# Replacements in an antibody against a Flavobacteriales deaminase

The target was 2-iminobutanoate/2-iminopropanoate deaminase from Flavobacteriales: MKRKIINTKKSPAPIGPYNQAIYINNMLFISGQIALDPKSMKLNNKSIIDETHQVMINIKNILKESEMDFNNVVKASIFLSNMDLFKEVNNIYGSYFITGNEPARETIAVKTLPMNVNVEISIIASI

The starting antibody Fv, numbered sequentially along each chain, was: VH: QVQLVQSGAEVKKPGASVKVSCKAFGYTFTSHLIHWVRQAPGQGLEWVGWINPRDGRTNYAQKFQGRVTMTRDTSISTAYMELSRLRSDDTAVYYCARLDNIDFSLDIWGQGTMVTVSS VL: DIQMTQSPSSVSASVGDRVTIACRASESVGLLLNWYQQRPGKAPQLLIYAASNLASGVPSRFSGSGSGTDFTLTINSLQPEDFATYYCQQNNMKSSTFGGGTKLEIK

In silico complex, binder last:
């Protein structure tokens, strides 16, 4: 199977050695998203609610570029700067999925995230 | 020619129930949530709830909990909303609308069903 | 629950005018904000989705802007067919809330 590189201007351009997503074998592997605004490339982190929404919007636009939606998501990995953020992040994250169709998931707190952000989310989707 | 076609107008007495139907055409019925929205005469839009036609799961606005039941029959691509213990302030046009899965918008609306509750 | 506050409740304007309608959410909804147009006696129609994207067939004189809690619908150079009621809506996969509506009337 030949892999396909996914790239959209509606999500943040890569700032390092990665692609926004790779499509192969009917599966989409989305790089961990942080709350960069795709136009300004500045963080949208006024609040954890706004930060999480921006992460989810960046994921949404990569899914859309791949002709998918959140119902195609099979795995999500959520990385937090502090587990005290879990309740708020979980509430916003969950609002993008139909109840009962949520993906498999892990959530962990880490010492530090890129650009010292509070939330990063990595996604695997499938047709 | 994607469309939603609703059942005809209903006149009911207080305390009765009404069941409105919404038949889907031109798309895969089980792939999109169906929302129900009502509008009393001269008033704004009020969300009632949604149903997932795939598995029958629902979510209702708090105001309607205990009085509304949403169902579907996938064999005829039809969603239903039943409102019980009707009162005069339930008089409204009831709309069904399809959710766009990627943009989270109500992109296709039924024509509306007038329900009049009068003594 | 997220509350949507829409202002003004009504506007009188002339053909050719520029009109701005505001919508405020009680908490951030990111970009999950839609606008609908409803002509008298008709079902609502999607006008704008995801805060700023025009639905299919919507003229370019309509525009949407905003994110988080504050959103704006702008109509440049009003046409006779634009006299209608406009609703904002927050919508996610859990629930939905509409604003109270803005009736746009011919002056």
């Amino acid at each position: 199977m030949k892999r396909k590189i996914i790239n959209t201007k509606k999500s943040p351009a890569p700032i390092g050695p990665y692609n926004q997503a790779i499509y192969i074998n009917n599966m989409l592997f989305i790089s961990g998203q942080i709350a960069l605004d795709p136009k300004s490339m500045k963080l949208n982190n006024k609040s954890i609610i706004d930060e999480t929404h921006q992460v989810m919007i960046n994921i949404k636009n990569i899914l859309k570029e791949s002709e998918m939606d959140f119902n195609n998501v099979v795995k999500a990995s959520i990385f937090l700067s502090n587990m005290d953020l879990f309740k708020e992040v979980n509430n916003i994250y969950g609002s993008y999925f139909i109840t009962g169709n949520e993906p498999a998931r892990e959530t962990i707190a880490v010492k530090t995230l890129p650009m010292n952000v509070n939330v990063e989310i990595s996604i695997i989707a499938s047709i | 020619q994607v469309q939603l076609v609703q059942s005809g107008a209903e006149v009911k007495k207080p305390g009765a129930s009404v069941k409105v139907s919404c038949k889907a055409f031109g798309y895969t019925f089980t792939s999109h949530l169906i929302h129900w929205v009502r509008q009393a005469p001269g008033q704004g839009l009020e969300w009632v709830g949604w149903i997932n036609p795939r598995d029958g799961r629902t979510n209702y606005a708090q105001k309607f909990q205990g009085r509304v039941t949403m169902t579907r029959d996938t064999s005829i691509s039809t969603a239903y909303m039943e409102l019980s213990r009707l009162r005069s302030d339930d008089t409204a046009v009831y709309y069904c609308a399809r959710l766009d899965n990627i943009d989270f918008s109500l992109d296709i609306w039924g024509q509306g069903t007038m329900v009049t509750v009068s003594s | 629950d997220i509350q949507m506050t829409q202002s003004p409740s009504s506007v009188s304007a002339s053909v050719g005018d520029r009109v701005t309608i505001a919508c405020r959410a009680s908490e951030s909804v990111g970009l999950l904000l839609n606008w609908y147009q409803q002509r008298p006696g008709k079902a609502p129609q999607l006008l704008i989705y995801a805060a700023s994207n025009l639905a299919s067939g919507v003229p370019s004189r309509f525009s949407g802007s905003g994110s988080g809690t504050d959103f704006t619908l702008t109509i440049n150079s009003l046409q006779p067919e634009d006299f209608a009621t406009y609703y904002c809506q927050q919508n996610n996969m859990k629930s939905s809330t509409f604003g109270g509506g803005t009736k746009l009337e011919i002056k």

Every structure and binding outcome described here was predicted by computer rather than measured.

## Heavy N101F and heavy D103L

In CDR-H3, heavy Asn101 lay against target Asp69, and heavy Asp103 formed salt bridges with target Lys60 and Lys64. Replacing them with phenylalanine and leucine was predicted to be very harmful, and the mutant could not be placed reliably on the target. Leucine cannot pair with lysine's charge, a plausible cost, but either replacement could have been responsible.

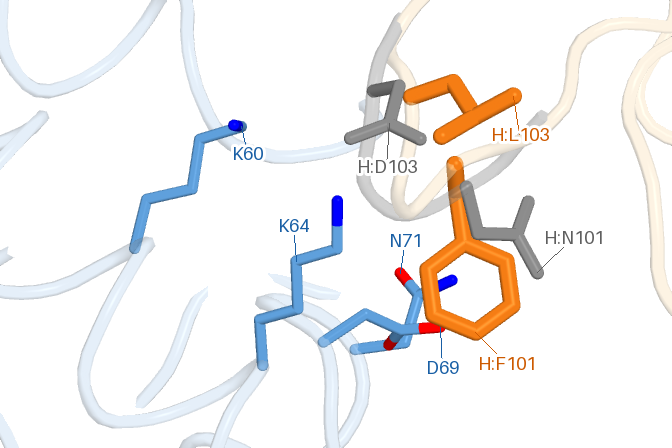
Heavy N101F and D103L are overlaid on the earlier pose, with old side chains gray, new ones orange, and target Lys60, Lys64, Asp69 and Asn71 blue. Dashes in these pictures mark polar contacts in a single prediction; a bond that most other predictions lack is treated as absent in the text.

## Light N92G

Light Asn92, in CDR-L3, touched target Ser95. Glycine here was predicted to do great harm, leaving the binding position uncertain. Glycine removes the side chain and frees the backbone, so it may have loosened the loop.

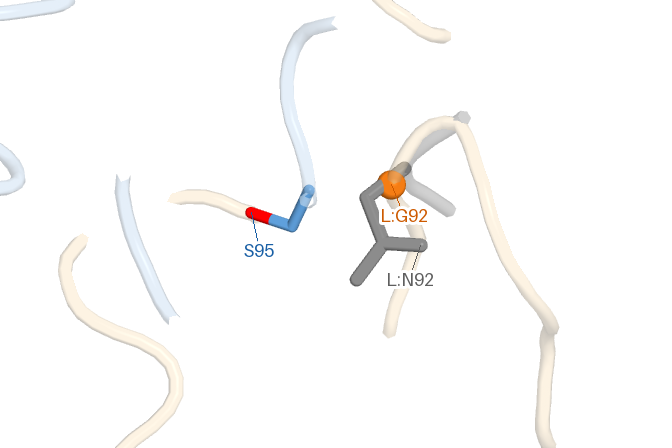
Light N92G is shown beside target Ser95.

## Light G30Y

Light Gly30, in CDR-L1, only grazed His53 and Ile57 on a target helix. The prediction for tyrosine was strongly harmful, and no dependable complex emerged. There was probably too little room for a ring, or the loop needed a backbone shape that favors glycine.

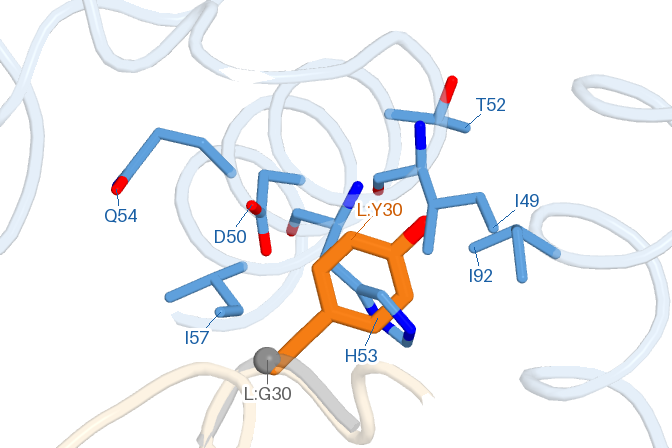
Light G30Y is overlaid on the earlier pose near target Asp50, His53, Gln54 and Ile57.

## Heavy D103E

This replacement lengthened heavy Asp103, the partner of target Lys60 and Lys64, by one carbon while keeping its charge. It was predicted to be helpful, and the mutant became the best design so far. Glutamate paired with the same lysines, so its longer reach may have improved the geometry of existing salt bridges.

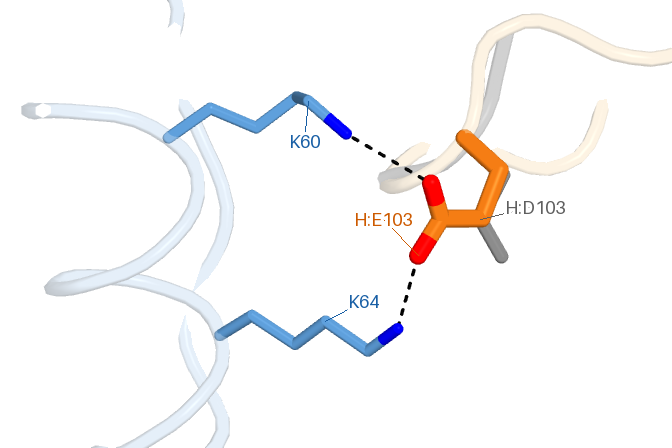
Heavy D103E is shown with target Lys60 and Lys64.

## Light K94Y

In the best design so far, light Lys94 of CDR-L3 touched target Ser95 and formed a salt bridge with target Glu102. It also hydrogen-bonded to target Thr99 and the backbone of target Gly94 and Phe97. Tyrosine was predicted to be harmful and was not kept. Its ring rested on target Asn91, Gly94 and Ser95, and it bonded to the backbone of target Asn91 and Ser95. These contacts apparently did not repay the loss of lysine's charge and polar partners.

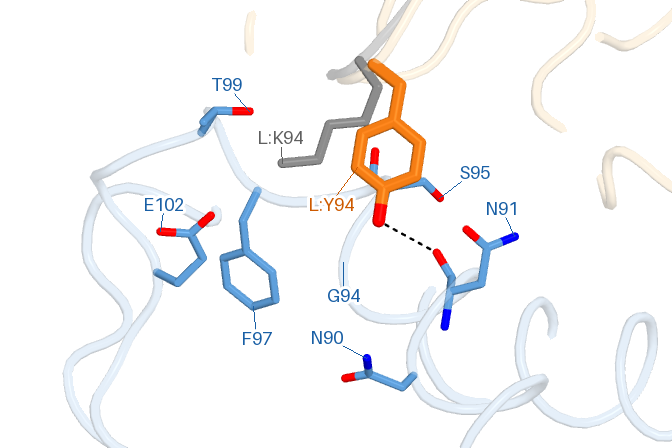
Light K94Y appears among target Asn91, Gly94, Ser95, Phe97, Thr99 and Glu102.

## Heavy N101Y

Heavy Asn101, next to target Asp69, was now replaced alone. Tyrosine came out as very harmful in the prediction, although it kept that contact and also reached target Ile98. The contacts did not explain this, though the large ring may have strained CDR-H3.

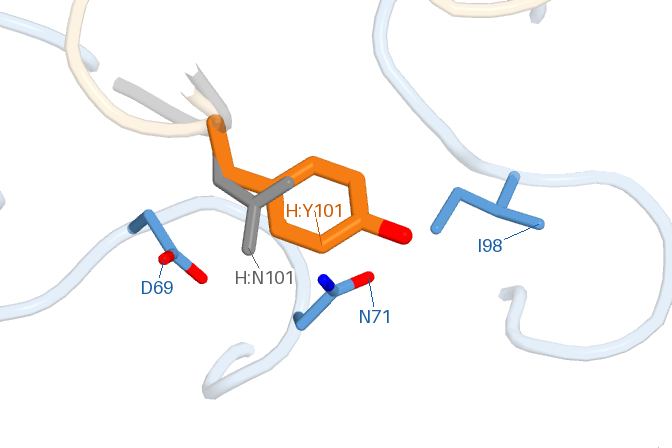
Heavy N101Y is shown with target Asp69, Asn71 and Ile98.

## Light G30T and light L31Y

Light Gly30 skimmed target His53 and Ile57, and light Leu31 leaned on that isoleucine. Threonine and tyrosine together were predicted to be severely harmful, with no trustworthy placement of the antibody. Both add bulk beside the helix, so crowding would fit this result and that of light G30Y, but their separate effects remained unknown.

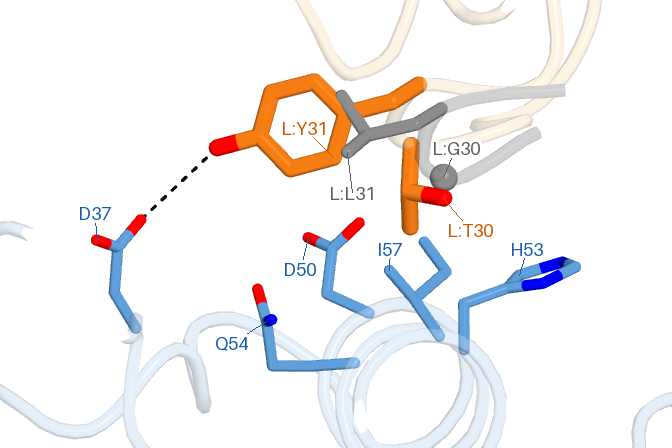
Light G30T and L31Y appear near target Asp50, His53, Gln54 and Ile57.

## Light M93L

Light Met93, in CDR-L3, nestled against target Tyr96, Phe97 and Ile98, while its backbone hydrogen-bonded to that of target Ser95. Leucine was predicted to be very harmful. It retained these contacts, but heavy Asn101 parted from target Asp69, and light Lys94 lost its bond to target Gly94. Branched leucine may have fitted less well than flexible methionine and shifted the antibody. Similar hydrophobicity does not guarantee a similar fit.

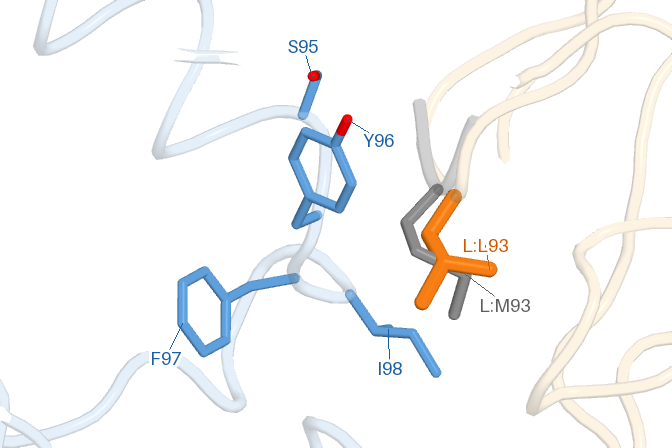
Light M93L is shown against target Ser95, Tyr96, Phe97 and Ile98.

## Heavy E103W and heavy F104W

Heavy Glu103 paired with target Lys60 and Lys64, and heavy Phe104 sat against target Phe70 and Tyr96. Tryptophan at both positions had a large harmful effect in the prediction, and no reliable binding arrangement was found. Lost charge pairing and excess bulk were both plausible causes.

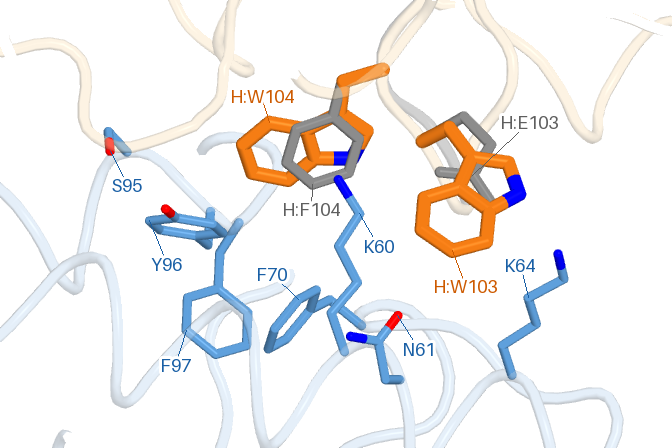
Heavy E103W and F104W appear with target Lys60, Lys64, Phe70 and Tyr96.

## Heavy I102V and light L32G

Heavy Ile102 of CDR-H3 touched target Lys64, and light Leu32 of CDR-L1 touched target Tyr96. Shrinking them to valine and glycine was predicted to be highly harmful, and the complex became uncertain. Lost hydrophobic packing was a likely reason, though neither replacement was tested alone.

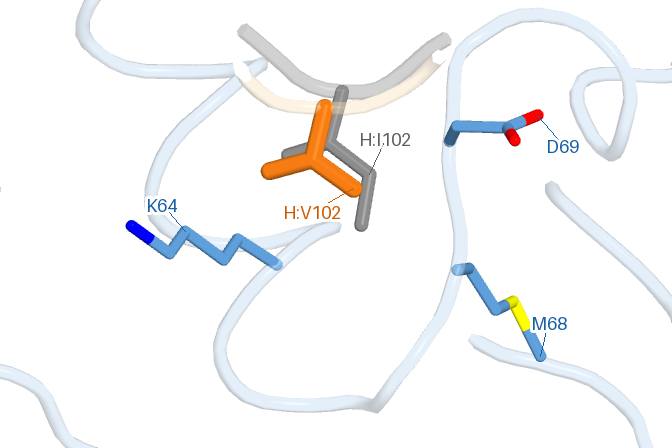
Heavy I102V is overlaid on the earlier pose beside target Lys64, Met68 and Asp69.

## Heavy L33Y and heavy F104V

Heavy Leu33, in CDR-H1, contacted target Ile98, while heavy Phe104 met target Phe70 and Tyr96. Tyrosine and valine together were predicted to be harmless but no real gain, so neither was carried forward.

The tyrosine stayed on target Ile98 and bonded to the backbone of target Thr99, whereas the valine made no lasting contact. Heavy Arg57 gained packing with target Thr99, as did light Met93 with target Ser95. Meanwhile, heavy Asn101 left target Asp69, heavy Ile102 left target Lys64, and light Lys94 lost its bond to target Gly94. Gains and losses may have cancelled.

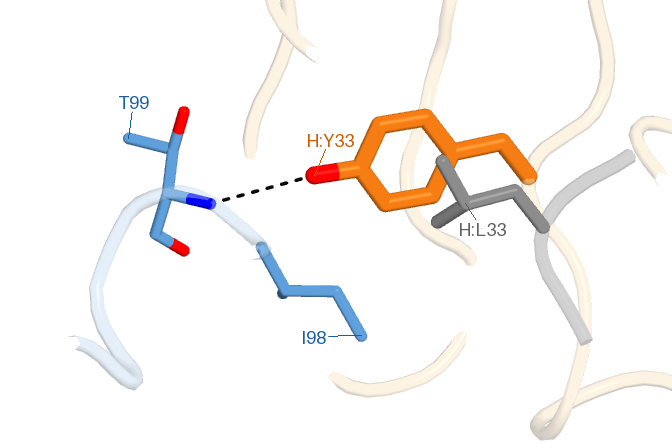
Heavy L33Y is shown with target Ile98 and Thr99.

## Heavy I102Q

Heavy Ile102 offered target Lys64 a purely nonpolar side chain. Glutamine was predicted to help, and it joined heavy Glu103 in the best design so far. It still touched target Lys64 and added a hydrogen bond to the backbone of target Met68, while its own backbone bonded to target Lys60. Light Lys94 lost its bond to target Gly94. Glutamine probably suited this spot because its carbons can pack while its amide satisfies exposed loop backbone.

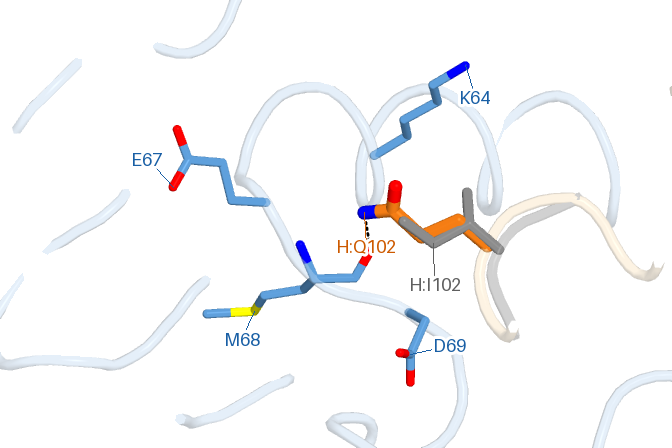
Heavy I102Q appears with target Lys64, Glu67, Met68 and Asp69.

## Light N92D

Light Asn92, beside target Ser95, was replaced with similarly shaped aspartate. The predicted effect was very harmful. The contact survived and so offered no explanation. Since glycine also fared badly, the neutral amide may have supported the loop's shape.

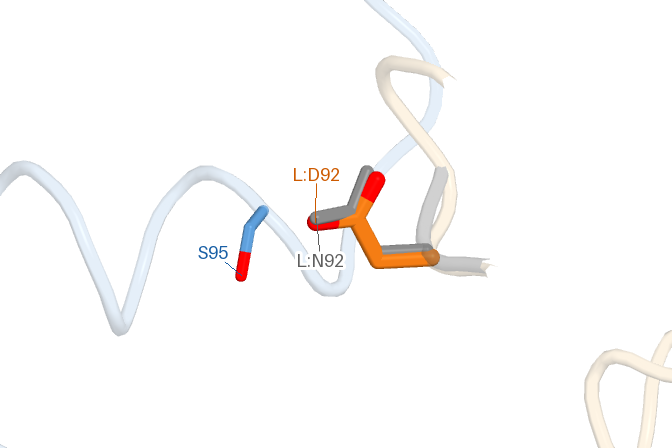
Light N92D is shown next to target Ser95.

## Heavy R54K and light N53D

Heavy Arg54, in CDR-H2, hydrogen-bonded to the target's Asn101, while light Asn53, in CDR-L2, had no consistent target partner. Lysine and aspartate together were predicted to be helpful, and both entered the best design so far. Light Asp53 formed a salt bridge with target Lys10, heavy Lys54 made no stable contact, and heavy Gln102 lost its backbone bond to target Lys60. The new charge pair may have outweighed the losses, but neither replacement could be credited alone.

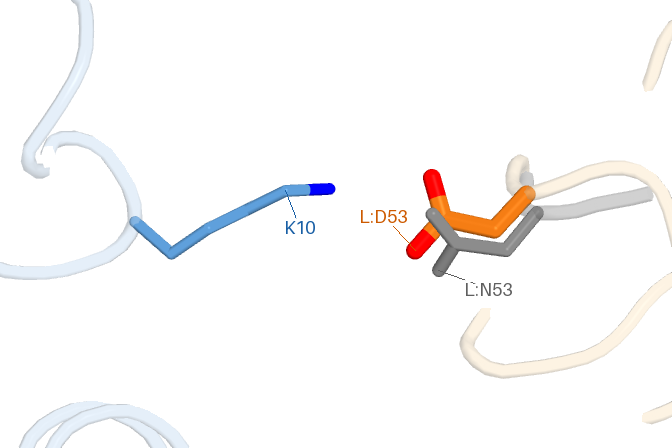
Light N53D is shown with target Lys10.

## Heavy N101H

Heavy Asn101 still rested on target Asp69. Histidine was predicted to be essentially neutral, so asparagine stayed. The new side chain kept the contact and hydrogen-bonded to target Asn71. A small polar ring may have fitted where tyrosine, and perhaps phenylalanine, was too large.

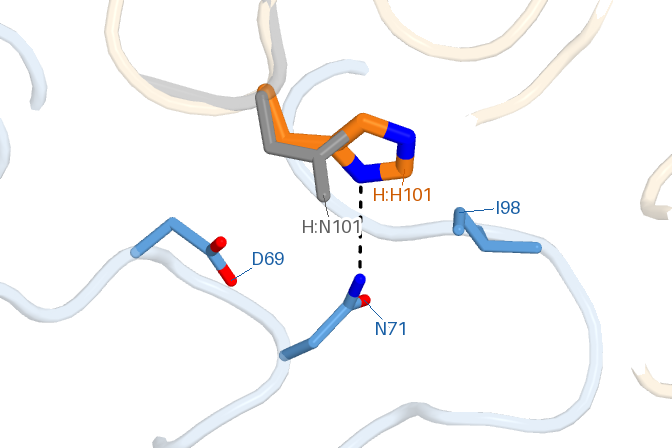
Heavy N101H appears with target Asp69, Asn71 and Ile98.

## Heavy Q102I and light M93L

Heavy Gln102 touched target Lys64 and bonded to target Met68. Light Met93 bonded to target Ser95 and lay across target Tyr96, Phe97 and Ile98. Replacing them with isoleucine and leucine was predicted to be very harmful.

Isoleucine touched target Lys60, Lys64, Asp69 and Phe70 but lacked glutamine's hydrogen bond. Leucine lost target Tyr96 while keeping its other partners, and light Lys94 gained a bond to the backbone of target Asn91. Both replacements probably contributed, since earlier single mutants had favored glutamine and methionine here.

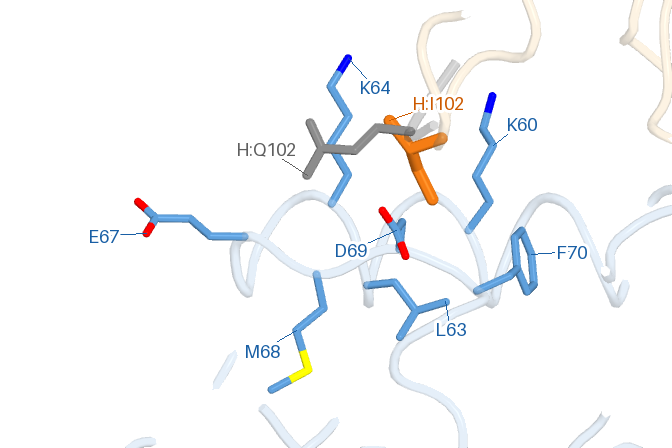
Heavy Q102I is shown among target Lys60, Lys64, Met68, Asp69 and Phe70.

## The final design

The best design overall carried heavy R54K, I102Q and D103E, and light N53D: VH: QVQLVQSGAEVKKPGASVKVSCKAFGYTFTSHLIHWVRQAPGQGLEWVGWINPKDGRTNYAQKFQGRVTMTRDTSISTAYMELSRLRSDDTAVYYCARLDNQEFSLDIWGQGTMVTVSS VL: DIQMTQSPSSVSASVGDRVTIACRASESVGLLLNWYQQRPGKAPQLLIYAASDLASGVPSRFSGSGSGTDFTLTINSLQPEDFATYYCQQNNMKSSTFGGGTKLEIK

It was predicted to be far better than the start, with a confidently modelled interface.

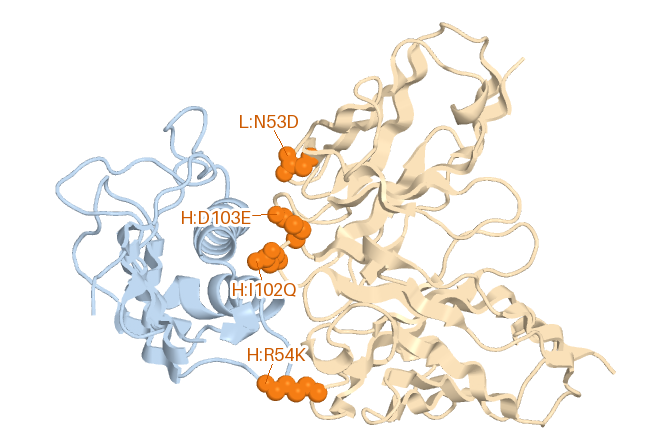
The final complex is shown with the target pale blue, the antibody pale orange, and side chains that differ from the start as orange spheres.

## What this target wants from a binder

The predictions favored acidic side chains facing the target's lysines: glutamate at heavy 103 for target Lys60 and Lys64, and possibly aspartate at light 53 for target Lys10, though that was tested only with heavy R54K. At heavy 102 they preferred glutamine, which could both pack and bond to the backbone of target Met68.

The target stretch from Ser95 to Ile98 was best met by flexible light Met93, flanked by neutral light Asn92 and positive light Lys94. Hydrophobic light Leu32, heavy Leu33 and heavy Phe104 completed that patch, although the last two tolerated a joint change to tyrosine and valine. Along the helix, light Ser28 supplied hydrogen bonds to target Asp50 and His53, and light Leu31 covered target Ile57.

The predictions disfavored added bulk at light 30, a large ring at heavy 101, and mutants lacking the acid at heavy 103. They also went against every replacement tried in CDR-L3, even conservative ones such as light N92D and M93L.